# A nanobody against a bacterial SpoIIAA-like protein

The starting nanobody sits on a mostly helical, hydrophobic face of a bacterial SpoIIAA-like protein. Nothing here comes from a binding experiment; every structure and outcome is a prediction.

Target: MIEFMKESSAGIVGLHVTGMLHESDYAEFLPKLEELFREHGTLRVLFYADSDFRGWDMSAAWQDASLGFRHAADFERLALVGAPDWVVWCVRLSAFLFKGEVRVFSAEELQDAWHWLRG

Starting nanobody: QVQLVESGGGSVQAGGSLRLSCAASGNNFRLFIMGWFRQAPGKEREGVAALLVGDGKAYYADSVKGRFTVSLDNAKNTVYLQMNSLKPEDTALYYCAAAVWIYDDDDPPFPPKDYWGQGTQVTVSA

Predicted complex (target, then binder):
């Protein structure tokens, strides 16, 4: 499941991910995120992998990677919180496309990540 | 296990062209992302281009846009980097990298595995 976090406001968006992600989670979520990119031009995004998070199936992984590559120049700041090592690795492969800044936080550093996004 | 083998490197005069190949081989794998990286002497490794295999879209570093083109032959699991209008600043060791699903053991395998080639040298003389 992908849910917008209540701490989100304007161009600062928190995403809480739980369980196994499927293509259907992205079908529901992507239109809302694309509208936020359209409204604000660039976003500051927090990706929070809950302890219940188990990863992506193959279809969901393609959707997530496609989103990241499509909008690489549109992420002003990206905070990866509690993300598995292979997720961080995939982001680093695309890092040369990013115009903004990407930072990795442990799950215990969620509030530090919010502070960084809002600073 | 997956192996990546680069080929097509060499020496060329400025303004010239080269085409690099990266062939992926192994059992029961699917390519997820393929990319080209380069490292010049005394410099950090930098990304050059990436291809998202599922939709066939390619992405480029600003320094190579309009000069370099990446493409994929899915039947051969081979990615190409066509390098045109080469400059001395393009001189580097070029690496192919891939994120790969190995699906025969567990479906879906959660972490794609990353693989790197040994590199192929490109030298551009003034």
């Amino acid at each position: 499941m992908i849910e917008f976090m209540k701490e989100s406001s304007a161009g600062i968006v928190g995403l809480h991910v739980t369980g196994m992600l499927h293509e259907s989670d992205y079908a529901e979520f992507l239109p809302k995120l694309e509208e936020l990119f359209r409204e604000h031009g660039t976003l500051r995004v927090l990706f929070y992998a809950d302890s219940d998070f188990r990863g992506w199936d193959m279809s969901a992984a393609w959707q997530d990677a496609s989103l990241g590559f499509r909008h690489a120049a549109d992420f002003e700041r990206l905070a990866l919180v509690g993300a598995p090592d292979w997720v961080v690795w995939c982001v680093r492969l695309s890092a040369f496309l990013f115009k903004g800044e990407v930072r990795v936080f442990s799950a215990e550093e969620l509030q530090d990540a919010w502070h960084w996004l809002r600073g | 296990q997956v192996q990546l083998v680069e080929s097509g490197g060499g020496s060329v005069q400025a303004g010239g062209s080269l085409r690099l190949s990266c062939a992926a081989s192994g059992n029961n794998f699917r390519l997820f992302i393929m990319g080209w990286f380069r490292q010049a002497p005394g410099k950090e490794r930098e990304g050059v281009a990436a291809l998202l295999v599922g939709d066939g879209k390619a992405y480029y570093a600003d320094s190579v846009k309009g000069r370099f083109t990446v493409s994929l032959d899915n039947a051969k699991n081979t990615v190409y980097l066509q390098m045109n209008s080469l400059k001395p600043e393009d001189t580097a060791l070029y690496y192919c990298a891939a994120a790969v699903w190995i699906y025969d053991d567990d479906d879906p395998p959660f972490p794609p595995k990353d693989y790197w080639g040994q590199g192929t040298q490109v030298t551009v003389s003034a």

Numbering is sequential along each chain, with no antibody scheme. The nanobody's CDR1 and CDR2 cover the target helix carrying W62, A65 and F69, while CDR3 reaches target M58, W86 and W89. The framework touches target L93 and F96, and its D62 forms a salt bridge with target K99.

All mutations are in the nanobody. Each mutant is compared with the template, meaning the best design so far.

## The loops facing target W62 and W89

F32G with D114S scores far below the template, and the complex can no longer be placed reliably. Binder F32 lies against target A61, W62 and A65, while D114 hydrogen-bonds to target W89. Glycine removes the whole ring, a plausible cause, though serine may contribute.

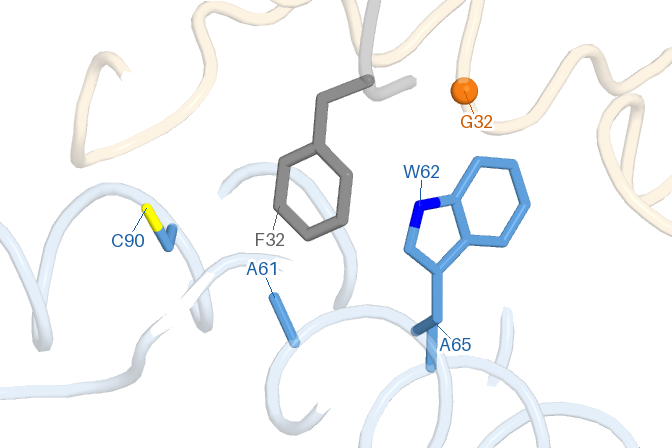
F32G beside target A61, W62, A65 and C90, with the old side chain gray, the new one orange and target residues blue. Only one of the repeated predictions is pictured each time, with dashes for its possible hydrogen bonds; the text counts only contacts that most of the models share.

L52Q with D114E also scores far below, with no dependable binding mode. Binder L52 nestles among target W62, A65, S66 and F69, a largely nonpolar spot that probably suits an amide poorly. Glutamate keeps the charge at 114 but extends its reach.

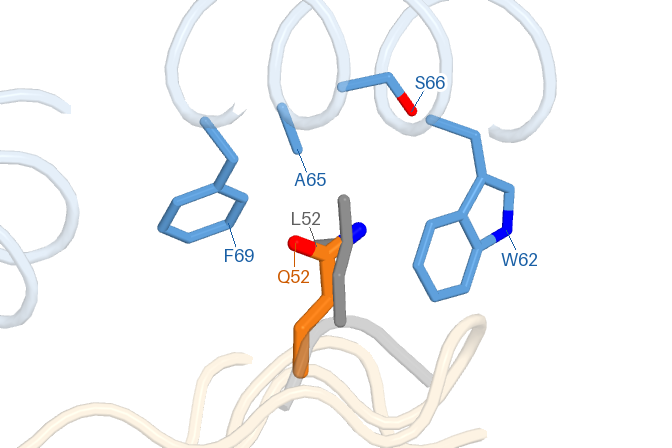
L52Q with target W62, A65, S66 and F69.

G54R with A98L scores above the template and replaces it. Glycine only grazes target W62, whereas arginine rests against it, as its long chain and flat guanidinium are well suited to do. Position 98 just brushes target W89 before and after, so R54 is the likelier contributor.

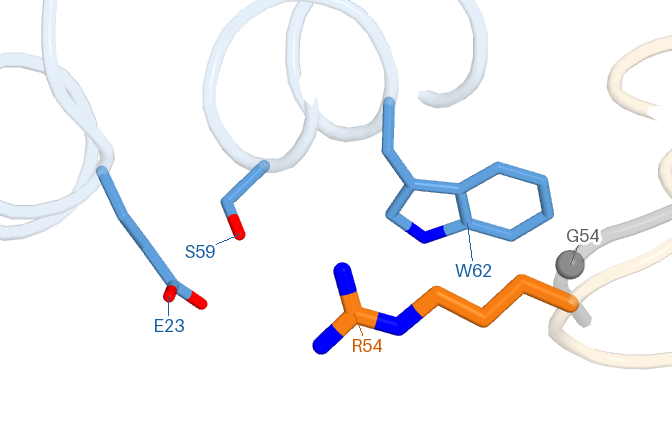
G54R with target E23, S59 and W62.

## CDR2 and the helix carrying target F69

D55V with Y59Q scores far below the new template and leaves the docking uncertain. In the template, D55 contacts target W62, and Y59 spans target F69 and L97. Either substitution could be responsible.

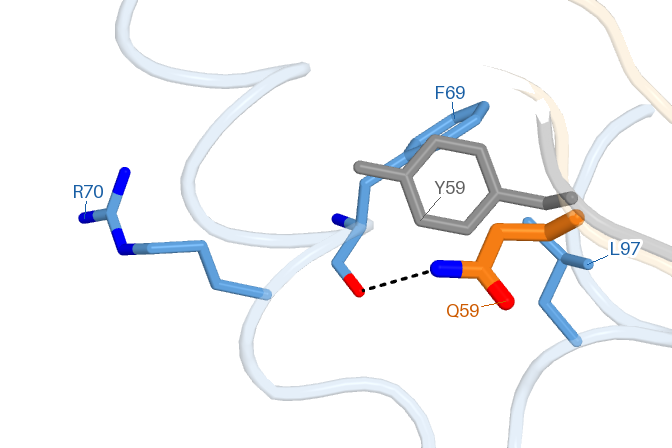
Y59Q with target F69, R70 and L97.

Y59V with P111T scores below the template. The shorter valine keeps target F69 but trades L97 for F96. Threonine only skims target W86 and its neighbours, where proline sat against the ring. Binder F32 gains target W86 and L52 gains target A65, apparently without making up the difference.

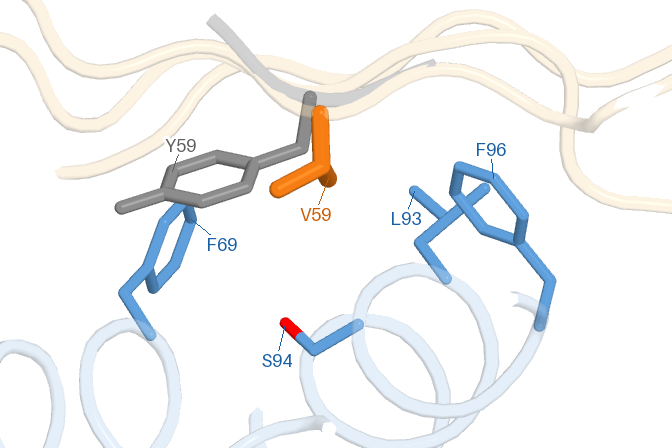
Y59V with target F69, L93, S94 and F96, the old binder overlaid on the new pose.

For L52R with D114T, the score is far below the template's and no convincing complex emerges. Arginine would bring bulk and charge to where leucine meets target S66 and F69, and threonine replaces the aspartate bonded to target W89.

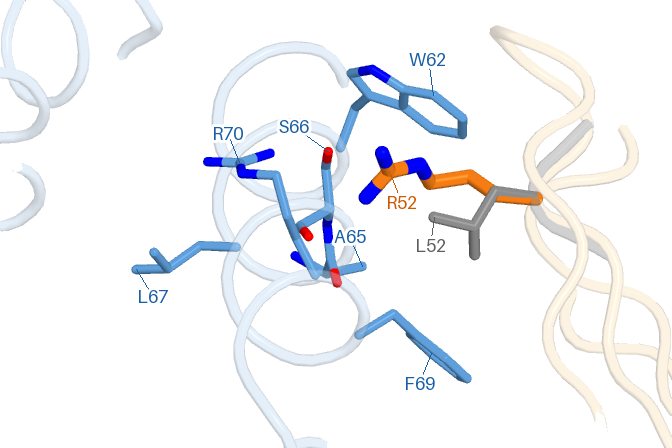
L52R overlaid on the earlier design's pose, with target W62, A65, S66, L67, F69 and R70.

R30D with Y59K scores about level with the template, which stays. Aspartate gives up arginine's contact with target M58, but lysine retains both target F69 and L97, presumably through its long aliphatic stem. Binder F37 picks up target F96, and L52 picks up target A65. Position 59 seems not to require a ring.

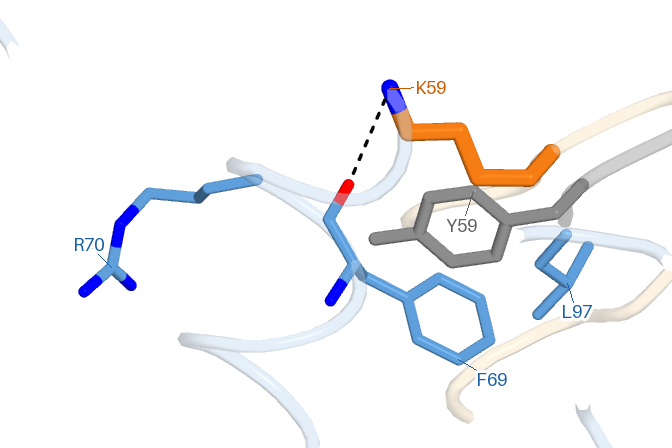
Y59K with target F69, R70 and L97.

## The patch around target M58 and W62

R30K with F32Y scores below the template. Lysine has a weaker contact with target M58 than arginine does. Tyrosine keeps phenylalanine's contacts and adds a hydrogen bond to the backbone of target A61. That bond may not repay the cost of taking a hydroxyl out of water, although K30 could share the blame.

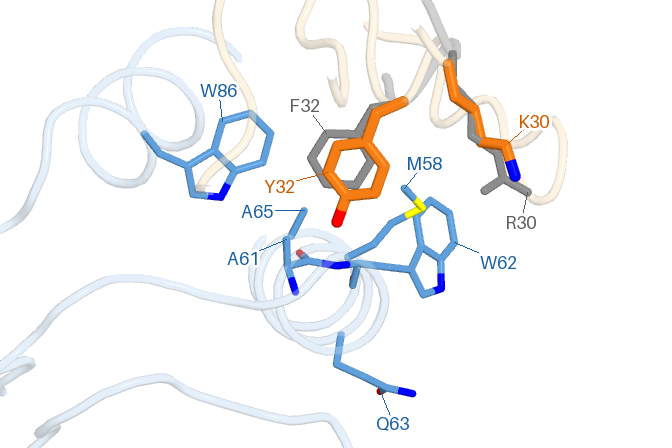
F32Y and R30K with target M58, A61, W62, Q63, A65 and W86.

D55Y with P111L scores roughly even with the template and is not kept. Tyrosine extends the contact from target W62 to S66, and binder F110 gains target M58, but leucine hardly reaches target W86. The gains and the loss may cancel.

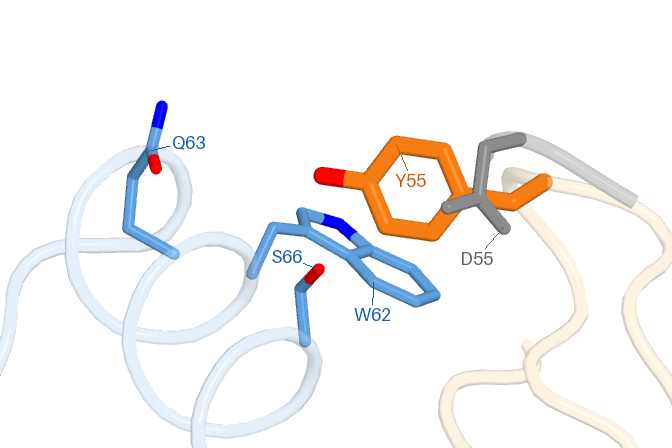
D55Y with target W62, Q63 and S66.

## Positions facing target F69 and W89

I33L with L52S scores far below the template, without a trustworthy pose. Both original side chains lean on target F69. Leucine preserves size and hydrophobicity at 33, so the small, polar serine is the stronger suspect.

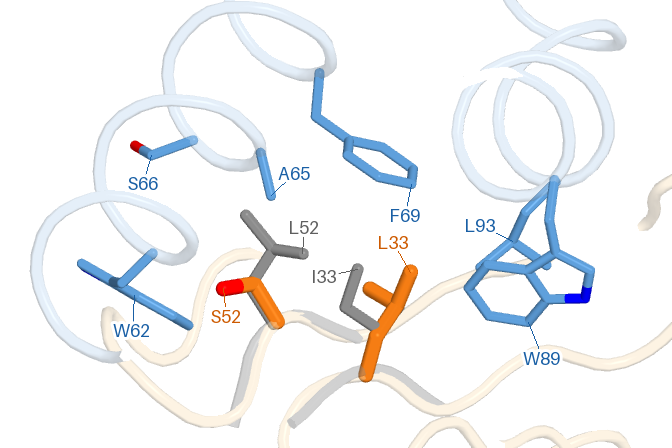
I33L and L52S overlaid on the earlier design's pose, with target W62, A65, S66, F69, W89 and L93.

L52S with D114N likewise scores far below and yields no reliable docking. Asparagine could still hydrogen-bond to target W89, but serine cannot fill leucine's space beside target F69. Every polar replacement at 52 has fared badly, though always alongside another mutation.

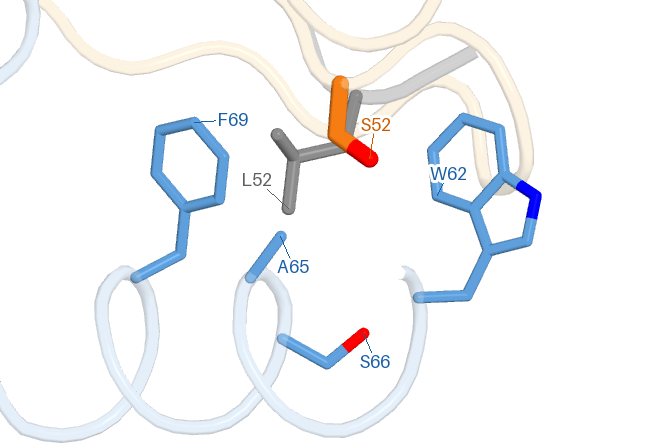
L52S with target W62, A65, S66 and F69.

P109T with D114L scores above the template, and both carry forward. Threonine drops proline's contact with target D57. Leucine gives up the hydrogen bond to target W89 and settles against target L93, as does binder W116. The hydrogen bond is therefore dispensable here, and nonpolar packing probably suits this patch better than a carboxylate.

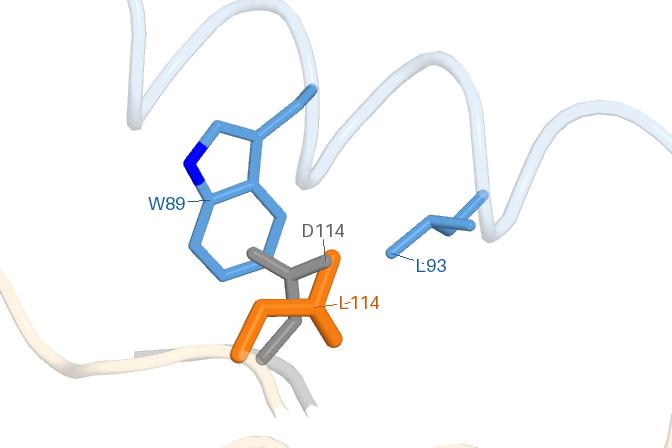
D114L with target W89 and L93.

## The target W86 contact and the interface rim

L31I, I33T and P111Y together score far below the updated template, and the pose becomes unreliable. Binder L31 has no lasting target contact. Threonine puts a hydroxyl where isoleucine meets target F69, and tyrosine may crowd proline's spot on target W86. These effects cannot be separated.

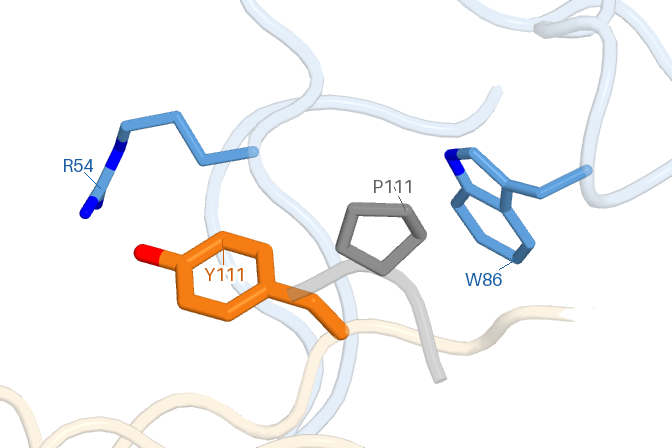
P111Y with target R54 and W86.

R54T with P112E scores below the template. Threonine still touches target W62, but glutamate loses proline's seat on target W86 and only brushes W89. Binder W116 also leaves target L93, while I33 gains it and A50 gains target F96. Swapping a rigid proline for a charge beside tryptophans is a plausible cost, as is shortening R54.

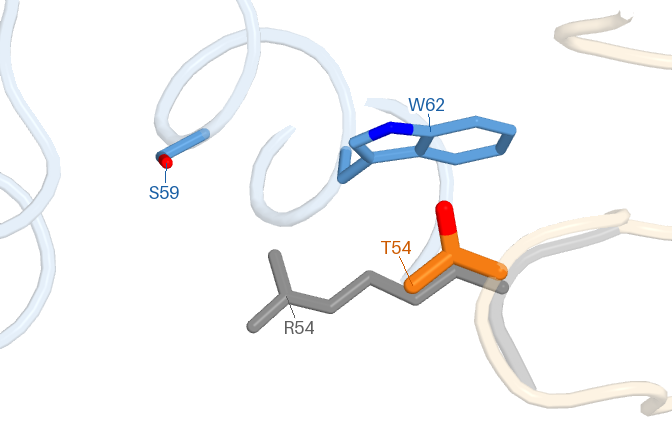
R54T with target S59 and W62.

K57S with I102D scores above the template and takes its place. Neither position steadily touches the target, before or after, so direct contacts do not explain the gain. Binder R54 now forms a salt bridge with target E23, perhaps an indirect effect of the altered charge or loop shape.

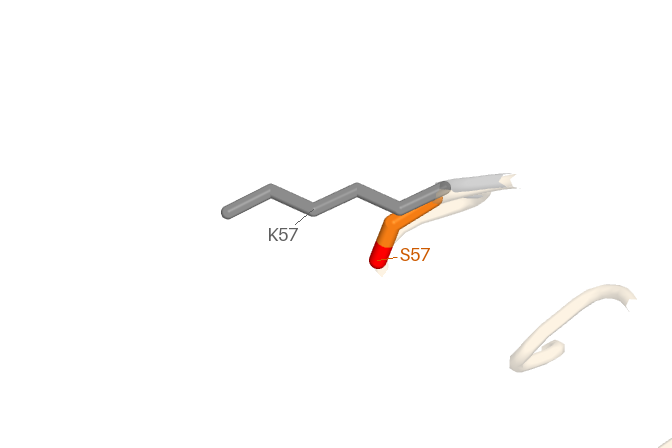
K57S, with no target residue close enough to draw.

## Loop packing near target F69 and M58

The combination of I33L, V53P and A99I scores above the template and is adopted. L33 keeps target F69, P53 makes no steady contact, and I99 exchanges packing on target W89 for a light touch on C90. Binder F32 gains target M58, while Y103 loses it and A50 loses target F69. These shifts offer no clear explanation, but leucine's acceptance at 33 adds to the earlier suspicion of L52S.

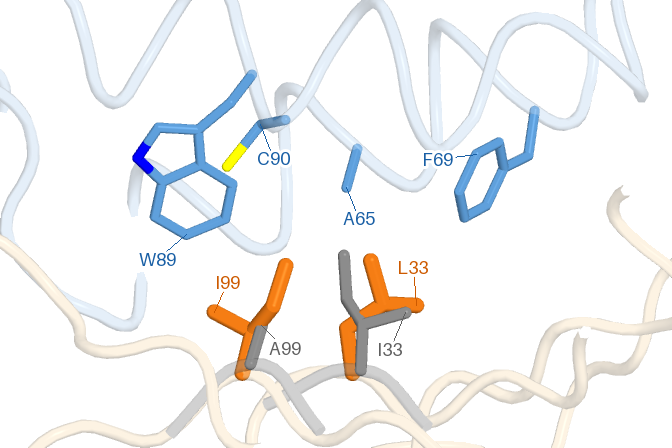
I33L and A99I with target A65, F69, W89 and C90.

W101Y with K113Y scores below the template. Tryptophan covers target M58 and A61, whereas the smaller tyrosine reaches only M58. Binder R30 also loses target M58, though A50 regains target F69. Position 113 has no steady contact in either form, which points toward W101Y as the cost.

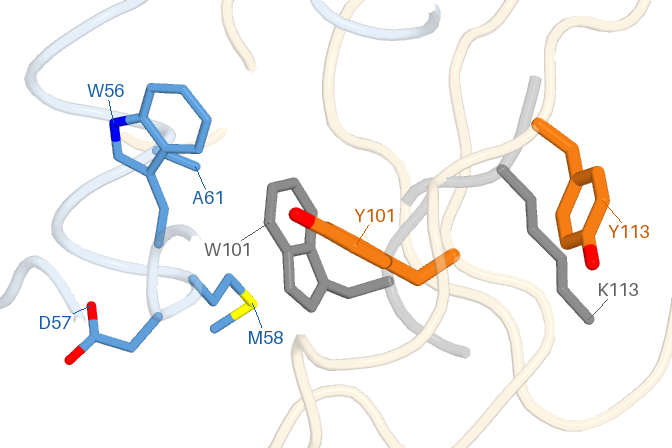
W101Y and K113Y with target W56, D57, M58 and A61.

## What the target wants from a binder

The best design carries I33L, V53P, G54R, K57S, A98L, A99I, I102D, P109T and D114L. It scores far above the start, with a confidently predicted interface.

Final nanobody: QVQLVESGGGSVQAGGSLRLSCAASGNNFRLFLMGWFRQAPGKEREGVAALLPRDGSAYYADSVKGRFTVSLDNAKNTVYLQMNSLKPEDTALYYCALIVWDYDDDDPTFPPKLYWGQGTQVTVSA

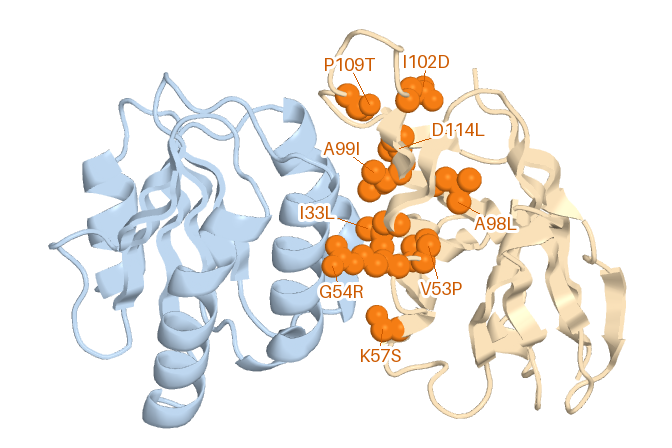
The final complex, target pale blue and binder pale orange, with side chains that differ from the start as orange spheres.

The predictions favor broad nonpolar coverage, although no mutation was tested alone. Binder F32 and W101 supply large rings over target M58 and A61. Leucines at binder 33 and 52 meet target F69, with L52 also covering target W62, A65 and S66. Binder 59 appears to want a side chain long enough to span target F69 and L97.

On the other side, the models favor binder P111 and P112 on target W86, and L114 against target W89 and L93. Framework F37 and W116 add to the packing on target L93. Charge fits where it has a partner: binder R54 rests on target W62 and pairs with target E23, while binder D62 pairs with target K99.

The predictions argue against polar residues at binder 52, shrinking the rings at 32 or 101, and putting a charge at 112. An added hydrogen bond is no guarantee of stronger predicted binding on this surface, and losing one can be acceptable when nonpolar packing replaces it.